# Exploring nanobody replacements against Protein Mom

The target is Protein Mom from unclassified Haloferuviridae, possibly a single domain of it: MTELHLDWCSHDAAKYAVKNWHYSKSMPFGKTLKIGVWENDSFIGSIIYARGASKNIGSPFGLENNVVCELQRVALTNHDTPVSRMLSISRKLLAEKCPKMRCIVSFADTNQDHHGGIYQADNWYFISKTDANRFLSINGEKRHTRSVGKEYGTHSVKKLKNMLGTDDIRYVKSKPKYKYAYPLDNEIRQKLEAMSKPYP

The starting nanobody, numbered sequentially rather than by an antibody scheme, is: QVQLQESGGGLVQPGGSLRLSCAASGLLLLGNNASWYRQAPGKERELVATTSGSGGSTQYADSVKGRFTISRDNAKNTVSLQMNSLKPEDTAVYYCNLATITRRSAYEYWGQGTQVTVSS

Here is the predicted structure of the unmutated complex.
């Protein structure tokens, strides 16, 4: 029988897992809360929560940002234990370290995770689907529409072509991301149940 | 002092096979994650294969799945990479990596590398 152990881990341990076993190869933005995962005393990955990754992370739930965090990385090599069991234990660790935390959000990248299978298996609530037109290509450089809008006051391709003097601007069509949420208390659970949509 | 020494590289025809070996000294292989990486000229170093400290979990880059096999021999304190059906795209310097990951620290150790060249 496989012995599963989760505990807080160093930045370097989490970085090792992300570099080797996560498709992004990059550590998340914001203040991270890093959990290591061991099977039979062998390090097999890291689960990383982040705070402050978005200014508006709490707004959709009527919550302040400091009581909502994001599950940003599940960086695992091959493993025997279900990810849902790992995530369940990780939430216990999170609740102990951050007792004021009320809600976790996460995004399934449909380019990497077909429809958020790990969140569905772990009984997360499905909240929303992101807009397919989240990115622009400007002279071959991929830019998020939110960043472009902040920098130039618009993310309209037509206006940007005039402003920048180039015809090499287009929307980059990408598969949507699916937003999931997990409640850490009963009040938020009831709110998420009312907000949730059928799994995609 | 931890040292990793790769061996088994060389020149081989497409479709051929090689077996790389990495001998560790100063640290037991048992209990530590071991990996093979490779770096082709002008490219970033990439993970090829990894084996967990227990040896029960292995993972491979998509480009080598079904052709390469990572294994460990605790008696000899070595990790090996069996490379079959080699392609010119597999040409690179191959590096052994050993990682000691605890709650408080992560240490990685690297070998000097061994050249693998796949050419007709």
């Amino acid at each position: 029988m496989t012995e599963l152990h989760l505990d807080w881990c160093s930045h370097d341990a989490a970085k090792y897992a992300v570099k080797n076993w996560h498709y992004s190869k990059s550590m998340p933005f914001g203040k991270t809360l890093k959990i290591g995962v061991w099977e039979n005393d062998s390090f097999i990955g890291s689960i990383i929560y982040a705070r402050g990754a978005s200014k508006n992370i709490g707004s959709p739930f009527g919550l302040e940002n400091n009581v909502v965090c994001e599950l940003q990385r599940v960086a695992l090599t091959n493993h025997d234990t279900p990810v849902s069991r790992m995530l369940s234990i990780s939430r216990k660790l999170l609740a102990e370290k951050c007792p004021k935390m009320r809600c976790i959000v996460s995004f399934a990248d449909t380019n990497q995770d077909h429809h958020g299978g790990i969140y569905q298996a772990d009984n997360w609530y499905f909240i929303s689907k992101t807009d397919a037109n989240r990115f622009l290509s400007i002279n071959g450089e991929k830019r998020h529409t939110r960043s472009v809008g902040k920098e130039y006051g618009t993310h309209s391709v037509k206006k940007l072509k005039n402003m920048l003097g180039t015809d090499d601007i287009r929307y980059v069509k990408s598969k949507p991301k699916y937003k999931y949420a997990y409640p850490l208390d009963n009040e938020i659970r009831q709110k998420l149940e009312a907000m949730s949509k059928p799994y995609p | 002092q931890v040292q990793l020494q790769e061996s088994g590289g060389g020149l081989v025809q497409p479709g051929g096979s090689l077996r790389l070996s990495c001998a560790a000294s100063g640290l037991l292989l048992l209990g530590n994650n071991a990996s093979w990486y490779r770096q082709a000229p002008g490219k970033e170093r990439e993970l090829v294969a990894t084996t967990s400290g227990s040896g029960g979990s292995t993972q491979y880059a998509d480009s080598v799945k079904g052709r390469f096999t990572i294994s460990r021999d605790n008696a000899k304190n070595t990790v090996s990479l069996q490379m079959n059906s080699l392609k010119p795209e597999d040409t690179a310097v191959y590096y052994c990596n050993l990682a000691t990951i605890t709650r408080r620290s992560a240490y990685e150790y690297w070998g000097q590398g061994t050249q693998v060249t796949v050419s007709s």

All structures and binding effects here are computed, and none has been tested experimentally.

## Thr50 to Leu, Ile101 to Thr, Arg103 to Tyr

I'd call Thr50 to Leu, Ile101 to Thr and Arg103 to Tyr a losing combination for predicted binding. Originally, Thr50 in CDR2 rests against target Trp21. In CDR3, Ile101 meets the target's Ala13, Tyr16 and Phe43, while Arg103 forms a salt bridge with its Asp7. The mutant cannot be placed reliably, so the start remains the working design.

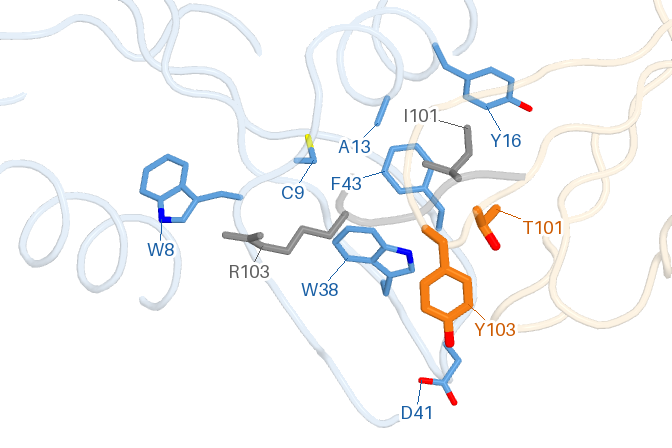
Arg103 to Tyr and Ile101 to Thr, overlaid on the earlier pose, with old side chains gray, new ones orange and target residues, including Tyr16, Trp38 and Phe43, blue. Only one of the repeated predictions is pictured each time, with dashes for its possible hydrogen bonds; a bond that most other predictions lack is treated as absent in the text.

## Ser52 to Thr

Ser52 to Thr seems to help predicted binding greatly. This CDR2 serine only grazes target Ser42, whereas threonine also brushes Phe43, Ile44 and Thr77. Its extra methyl may improve the fit, though such light contacts hardly explain so large a gain. Thr52 joins the working design.

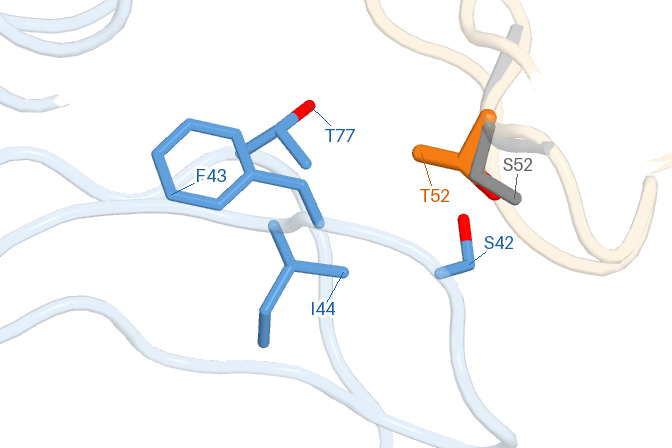
Ser52 to Thr beside target Ser42, Phe43, Ile44 and Thr77.

## Gln59 to Tyr, Ile101 to Pro, Ser105 to Asp, Glu108 to Asp

With Gln59 to Tyr, Ile101 to Pro, Ser105 to Asp and Glu108 to Asp, the modeled interaction is badly undermined. Gln59 in CDR2 normally hydrogen-bonds to target Thr77 and Asn78, and Glu108 in CDR3 pairs with target Lys19. No dependable pose emerges, and no replacement can be singled out.

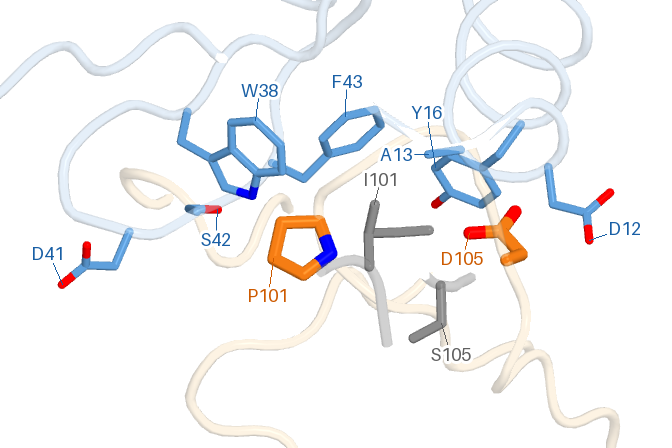
Ile101 to Pro and Ser105 to Asp, overlaid on the earlier pose near target Asp12, Tyr16 and Phe43.

## Leu30 to Lys, Asn33 to Phe, Thr52 to Ser

Replacing Leu30 with Lys, Asn33 with Phe and Thr52 with Ser sharply reduces predicted affinity, leaving the pose uncertain. In CDR1, Leu30 has no steady contact, but Asn33 hydrogen-bonds to the backbone of target Phe43, which a phenylalanine side chain cannot do. The mutant also surrenders the helpful Thr52.

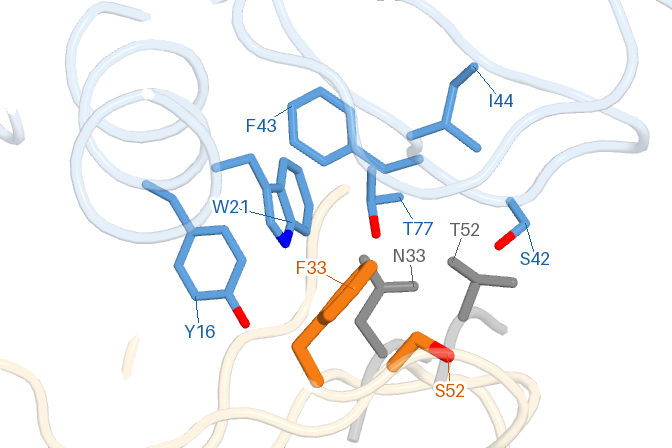
Asn33 to Phe and Thr52 to Ser near target Trp21, Ser42 and Phe43.

## Asn33 to Tyr, Ile101 to Val, Arg103 to Glu

I'd call Asn33 to Tyr, Ile101 to Val and Arg103 to Glu a heavy predicted loss, with no trustworthy pose. Glutamate would bring negative charge toward target Asp7, and valine offers target Tyr16 and Phe43 less surface. Either could contribute, as could the bulkier residue 33.

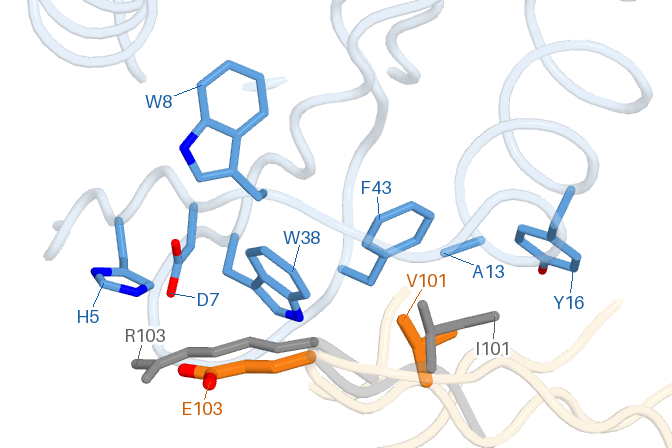
Arg103 to Glu and Ile101 to Val, overlaid on the earlier pose near target Asp7, Tyr16 and Phe43.

## Gln59 to Thr

Gln59 to Thr seems to hurt modeled binding. Threonine keeps the hydrogen bond and packing with target Thr77 but loses the bond to the Asn78 backbone, probably because it is too short in this pose. Gln59 stays.

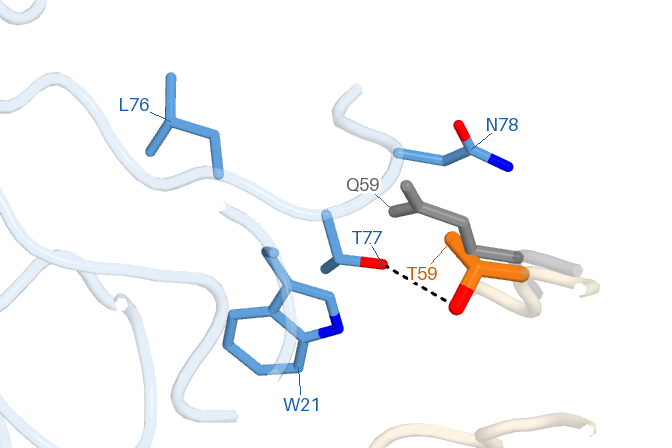
Gln59 to Thr near target Trp21, Thr77 and Asn78.

## Arg103 to Asn

Due to Arg103 to Asn, the predicted interaction is severely weakened. Arginine lies against the target's His5, Asp7 and Trp38, bonding with the first two and, through its backbone, with Ser10. The mutant has no reliable placement, perhaps because asparagine supplies neither positive charge nor much nonpolar surface.

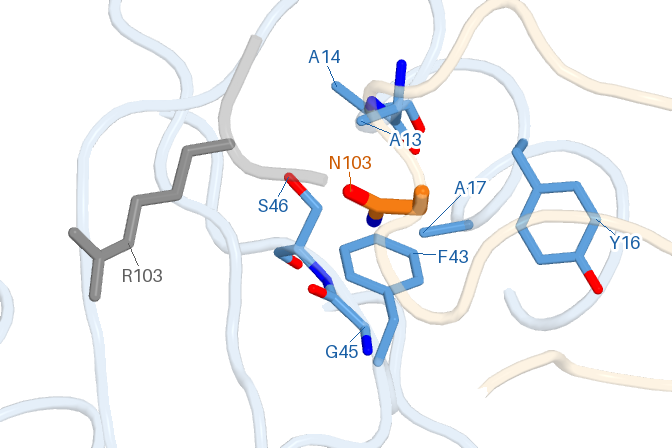
Arg103 to Asn, overlaid on the earlier pose, with target Ala13, Tyr16 and Phe43.

## Arg103 to Leu

The Arg103 to Leu substitution reduces predicted affinity, though less severely. Leucine still covers target Asp7 and Trp38 and keeps the backbone bond to Ser10, but loses the salt bridge and the His5 contacts. Nonpolar bulk apparently does part of arginine's job.

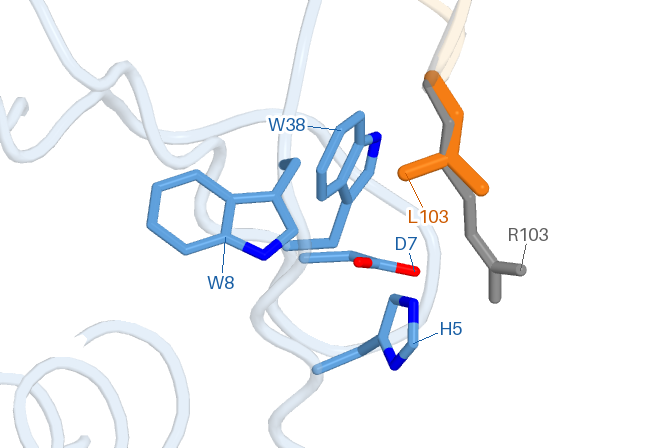
Arg103 to Leu beside target His5, Asp7 and Trp38.

## Arg104 to Lys

I'd call Arg104 to Lys neutral for predicted binding. Both are positively charged, and both merely skim target Ser10, so little changes at this CDR3 position. The working design keeps Arg104.

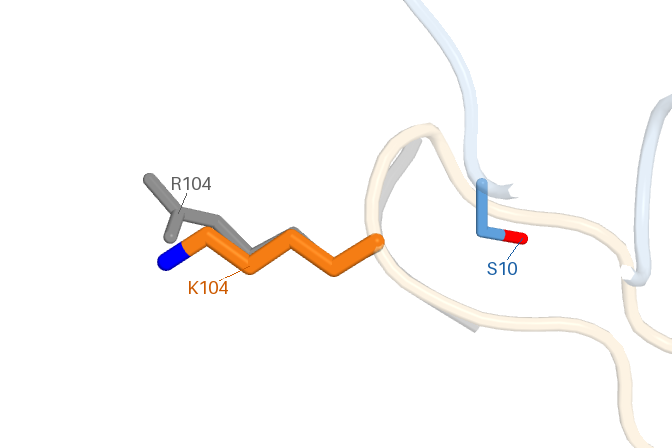
Arg104 to Lys near target Ser10.

## Ser35 to Gly, Ser54 to His, Ala99 to Pro, Ile101 to Val

Together, Ser35 to Gly, Ser54 to His, Ala99 to Pro and Ile101 to Val seem very damaging to predicted binding. The binder's Ser35, Ala99 and Ile101 all border target Tyr16, while Ser54 bonds through its backbone to target Ser42. Reshaping so much around one ring may be disruptive, but the pose is too uncertain to tell.

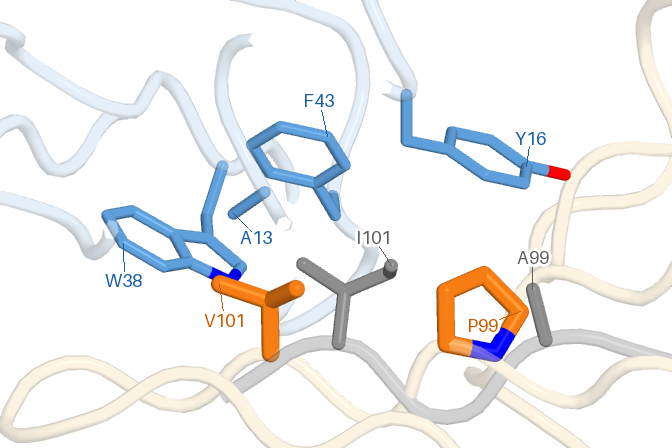
Ile101 to Val and Ala99 to Pro near target Ala13, Tyr16 and Phe43.

## Thr52 to Met

With Thr52 to Met, the computed interaction is strongly undermined, and no convincing pose remains. Threonine sits lightly among target Ser42, Phe43, Ile44 and Thr77. Since it also beats serine, this space probably suits a compact, branched side chain better than a long one.

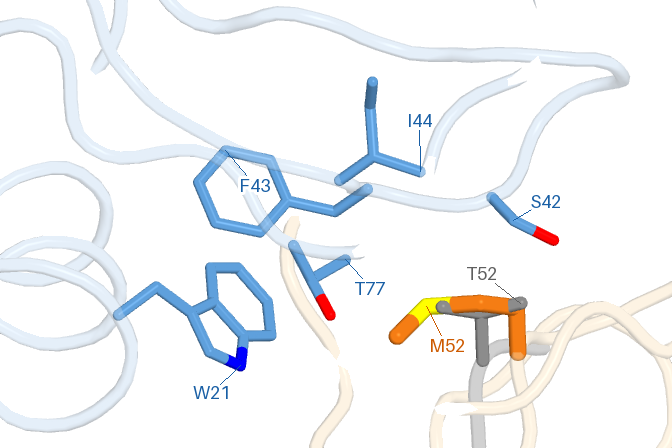
Thr52 to Met near target Ser42, Phe43, Ile44 and Thr77.

## Gly53 to Ala, Ser54 to Asn, Arg103 to Pro, Ala106 to Phe

The combination of Gly53 to Ala, Ser54 to Asn, Arg103 to Pro and Ala106 to Phe enhances predicted affinity. In CDR2, Ala53 trades a backbone bond to target Ser42 for packing, while Asn54 keeps its bond and adds packing there. In CDR3, Pro103 retains contact with target Asp7 and Trp38, and Phe106 extends beyond target Asp12 and Ala13 to Tyr16. The backbone of binder Ile101 gains a bond to target Trp38.

Closer packing may outweigh the losses, which include Arg103's polar bonds and binder Glu108's contacts with target Tyr16 and Lys19. All four replacements enter the working design, their individual contributions unknown.

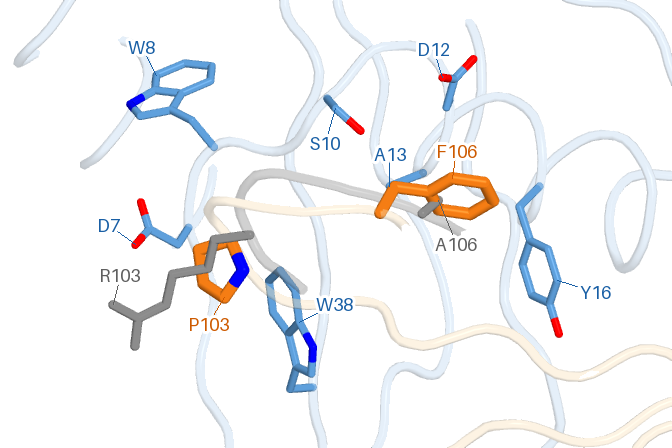
Arg103 to Pro and Ala106 to Phe beside target Asp7, Asp12, Tyr16 and Trp38.

## Leu28 to Thr, Leu30 to Ser, Asn33 to Tyr

I'd call Leu28 to Thr, Leu30 to Ser and Asn33 to Tyr a major predicted setback. Positions 28 and 30 lack steady contacts before and after. Tyr33 keeps the bond to target Phe43 and adds packing there and with Trp21. However, binder Asn54 loses packing against target Ser42, and binder Ser57 loses its bond to target Asn78, suggesting that the ring displaces CDR2.

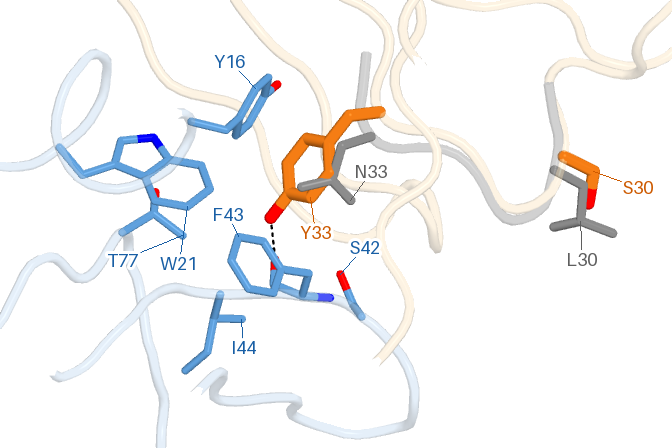
Asn33 to Tyr and Leu30 to Ser, with target Trp21, Ser42 and Phe43.

## Ile101 to Met

Ile101 to Met seems to hurt predicted binding badly. Methionine touches the same target residues, Ala13, Tyr16 and Phe43, and keeps the backbone bond to Trp38. The contacts do not explain the loss, though isoleucine's stiffer, branched shape may matter.

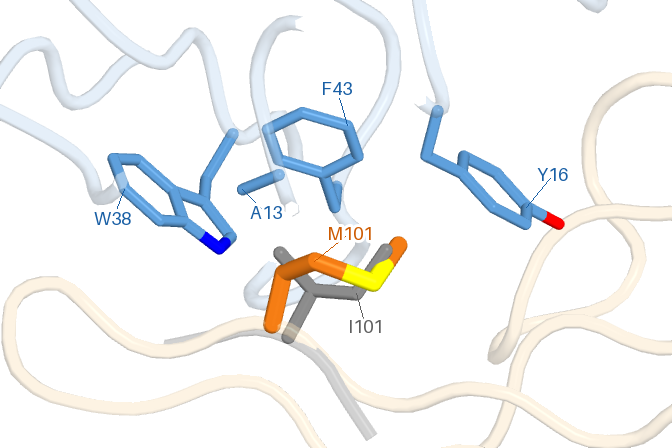
Ile101 to Met among target Ala13, Tyr16, Trp38 and Phe43.

## Leu29 to Ile, Leu30 to Lys, Gln59 to Thr

With Leu29 to Ile, Leu30 to Lys and Gln59 to Thr, the modeled interaction is reinforced, and all three join the working design. Neither CDR1 position makes steady contact. Position 59 leaves target Thr77 to bond with and rest against Trp21, while binder Thr50 gains a hydrogen bond to target Asn20. Gln59 to Thr alone was unfavorable earlier, so its effect may depend on the surrounding design.

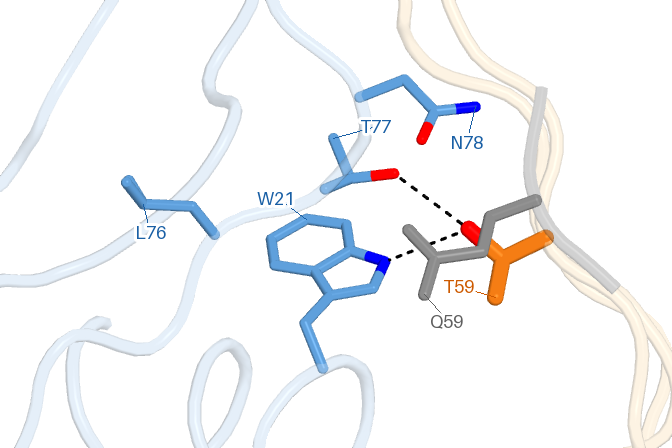
Gln59 to Thr with target Trp21, Thr77 and Asn78.

## Thr59 to Gln, Asn97 to Ser, Thr102 to Val

Changing Thr59 to Gln, Asn97 to Ser and Thr102 to Val greatly reduces predicted affinity. Gln59 only grazes target Trp21 and nearby residues. In CDR3, Ser97 loses a faint contact with target Tyr16, and Val102, like threonine, brushes target Trp38. The pose shifts, costing binder Thr50 its bond to target Asn20 and binder Asn54 a bond to target Ser42, which plausibly contributes.

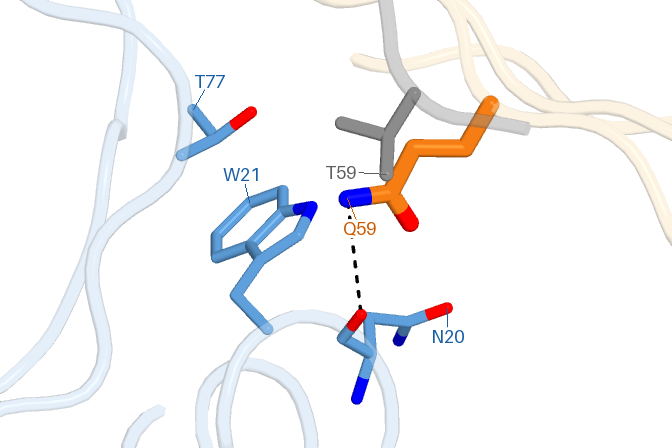
Thr59 to Gln near target Asn20, Trp21 and Thr77.

## Thr50 to Ser, Asn54 to Val, Pro103 to Gly

I'd call Thr50 to Ser, Asn54 to Val and Pro103 to Gly a loser for predicted binding. Ser50 drops the bond to target Asn20. Val54 still touches target Ser42 but lacks asparagine's bonds to it and to Asn40. Gly103 gives up proline's packing against target Asp7 and Trp38. Each could contribute, and none is kept.

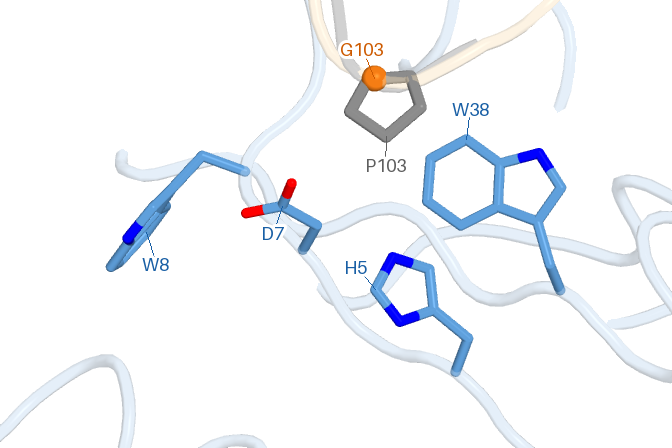
Pro103 to Gly near target Asp7, Trp8 and Trp38.

## What the predictions favor

The best design carries Ile29, Lys30, Thr52, Ala53, Asn54, Thr59, Pro103 and Phe106. It has a confidently modeled interface and far better predicted binding than the start: QVQLQESGGGLVQPGGSLRLSCAASGLLIKGNNASWYRQAPGKERELVATTTANGGSTTYADSVKGRFTISRDNAKNTVSLQMNSLKPEDTAVYYCNLATITPRSFYEYWGQGTQVTVSS

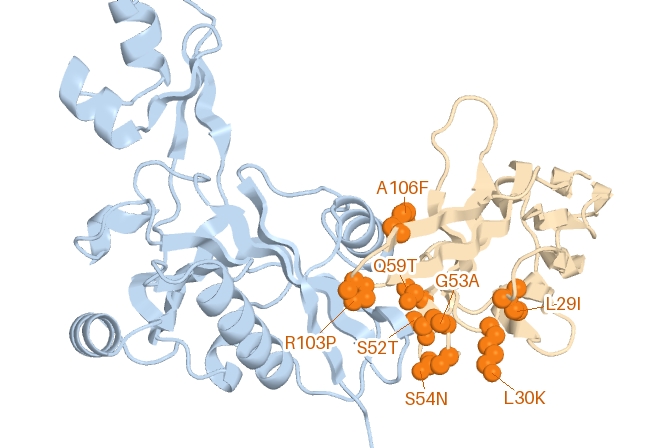
The final complex, with the target pale blue, the binder pale orange and side chains that differ from the start as orange spheres.

In CDR3, the predictions favor nonpolar packing: Ile101 against the target's Ala13, Tyr16 and Phe43, with Ala99 and Phe106 also meeting Tyr16. Position 103 appears to need a side chain covering target Asp7 and Trp38. Arginine is preferred to leucine or asparagine, yet the salt bridge is dispensable in the combination containing proline.

Elsewhere, they favor compact, mostly polar residues. Binder Asn33 bonds to target Phe43, Thr50 to Asn20, Asn54 to Asn40 and Ser42, Ser57 to Thr77 and Asn78, and Thr59 to Trp21. Binder Thr52 gives the clearest single gain.

The predictions argue against methionine at binder positions 52 and 101 and, less certainly because other replacements accompany them, against aromatic rings at 33.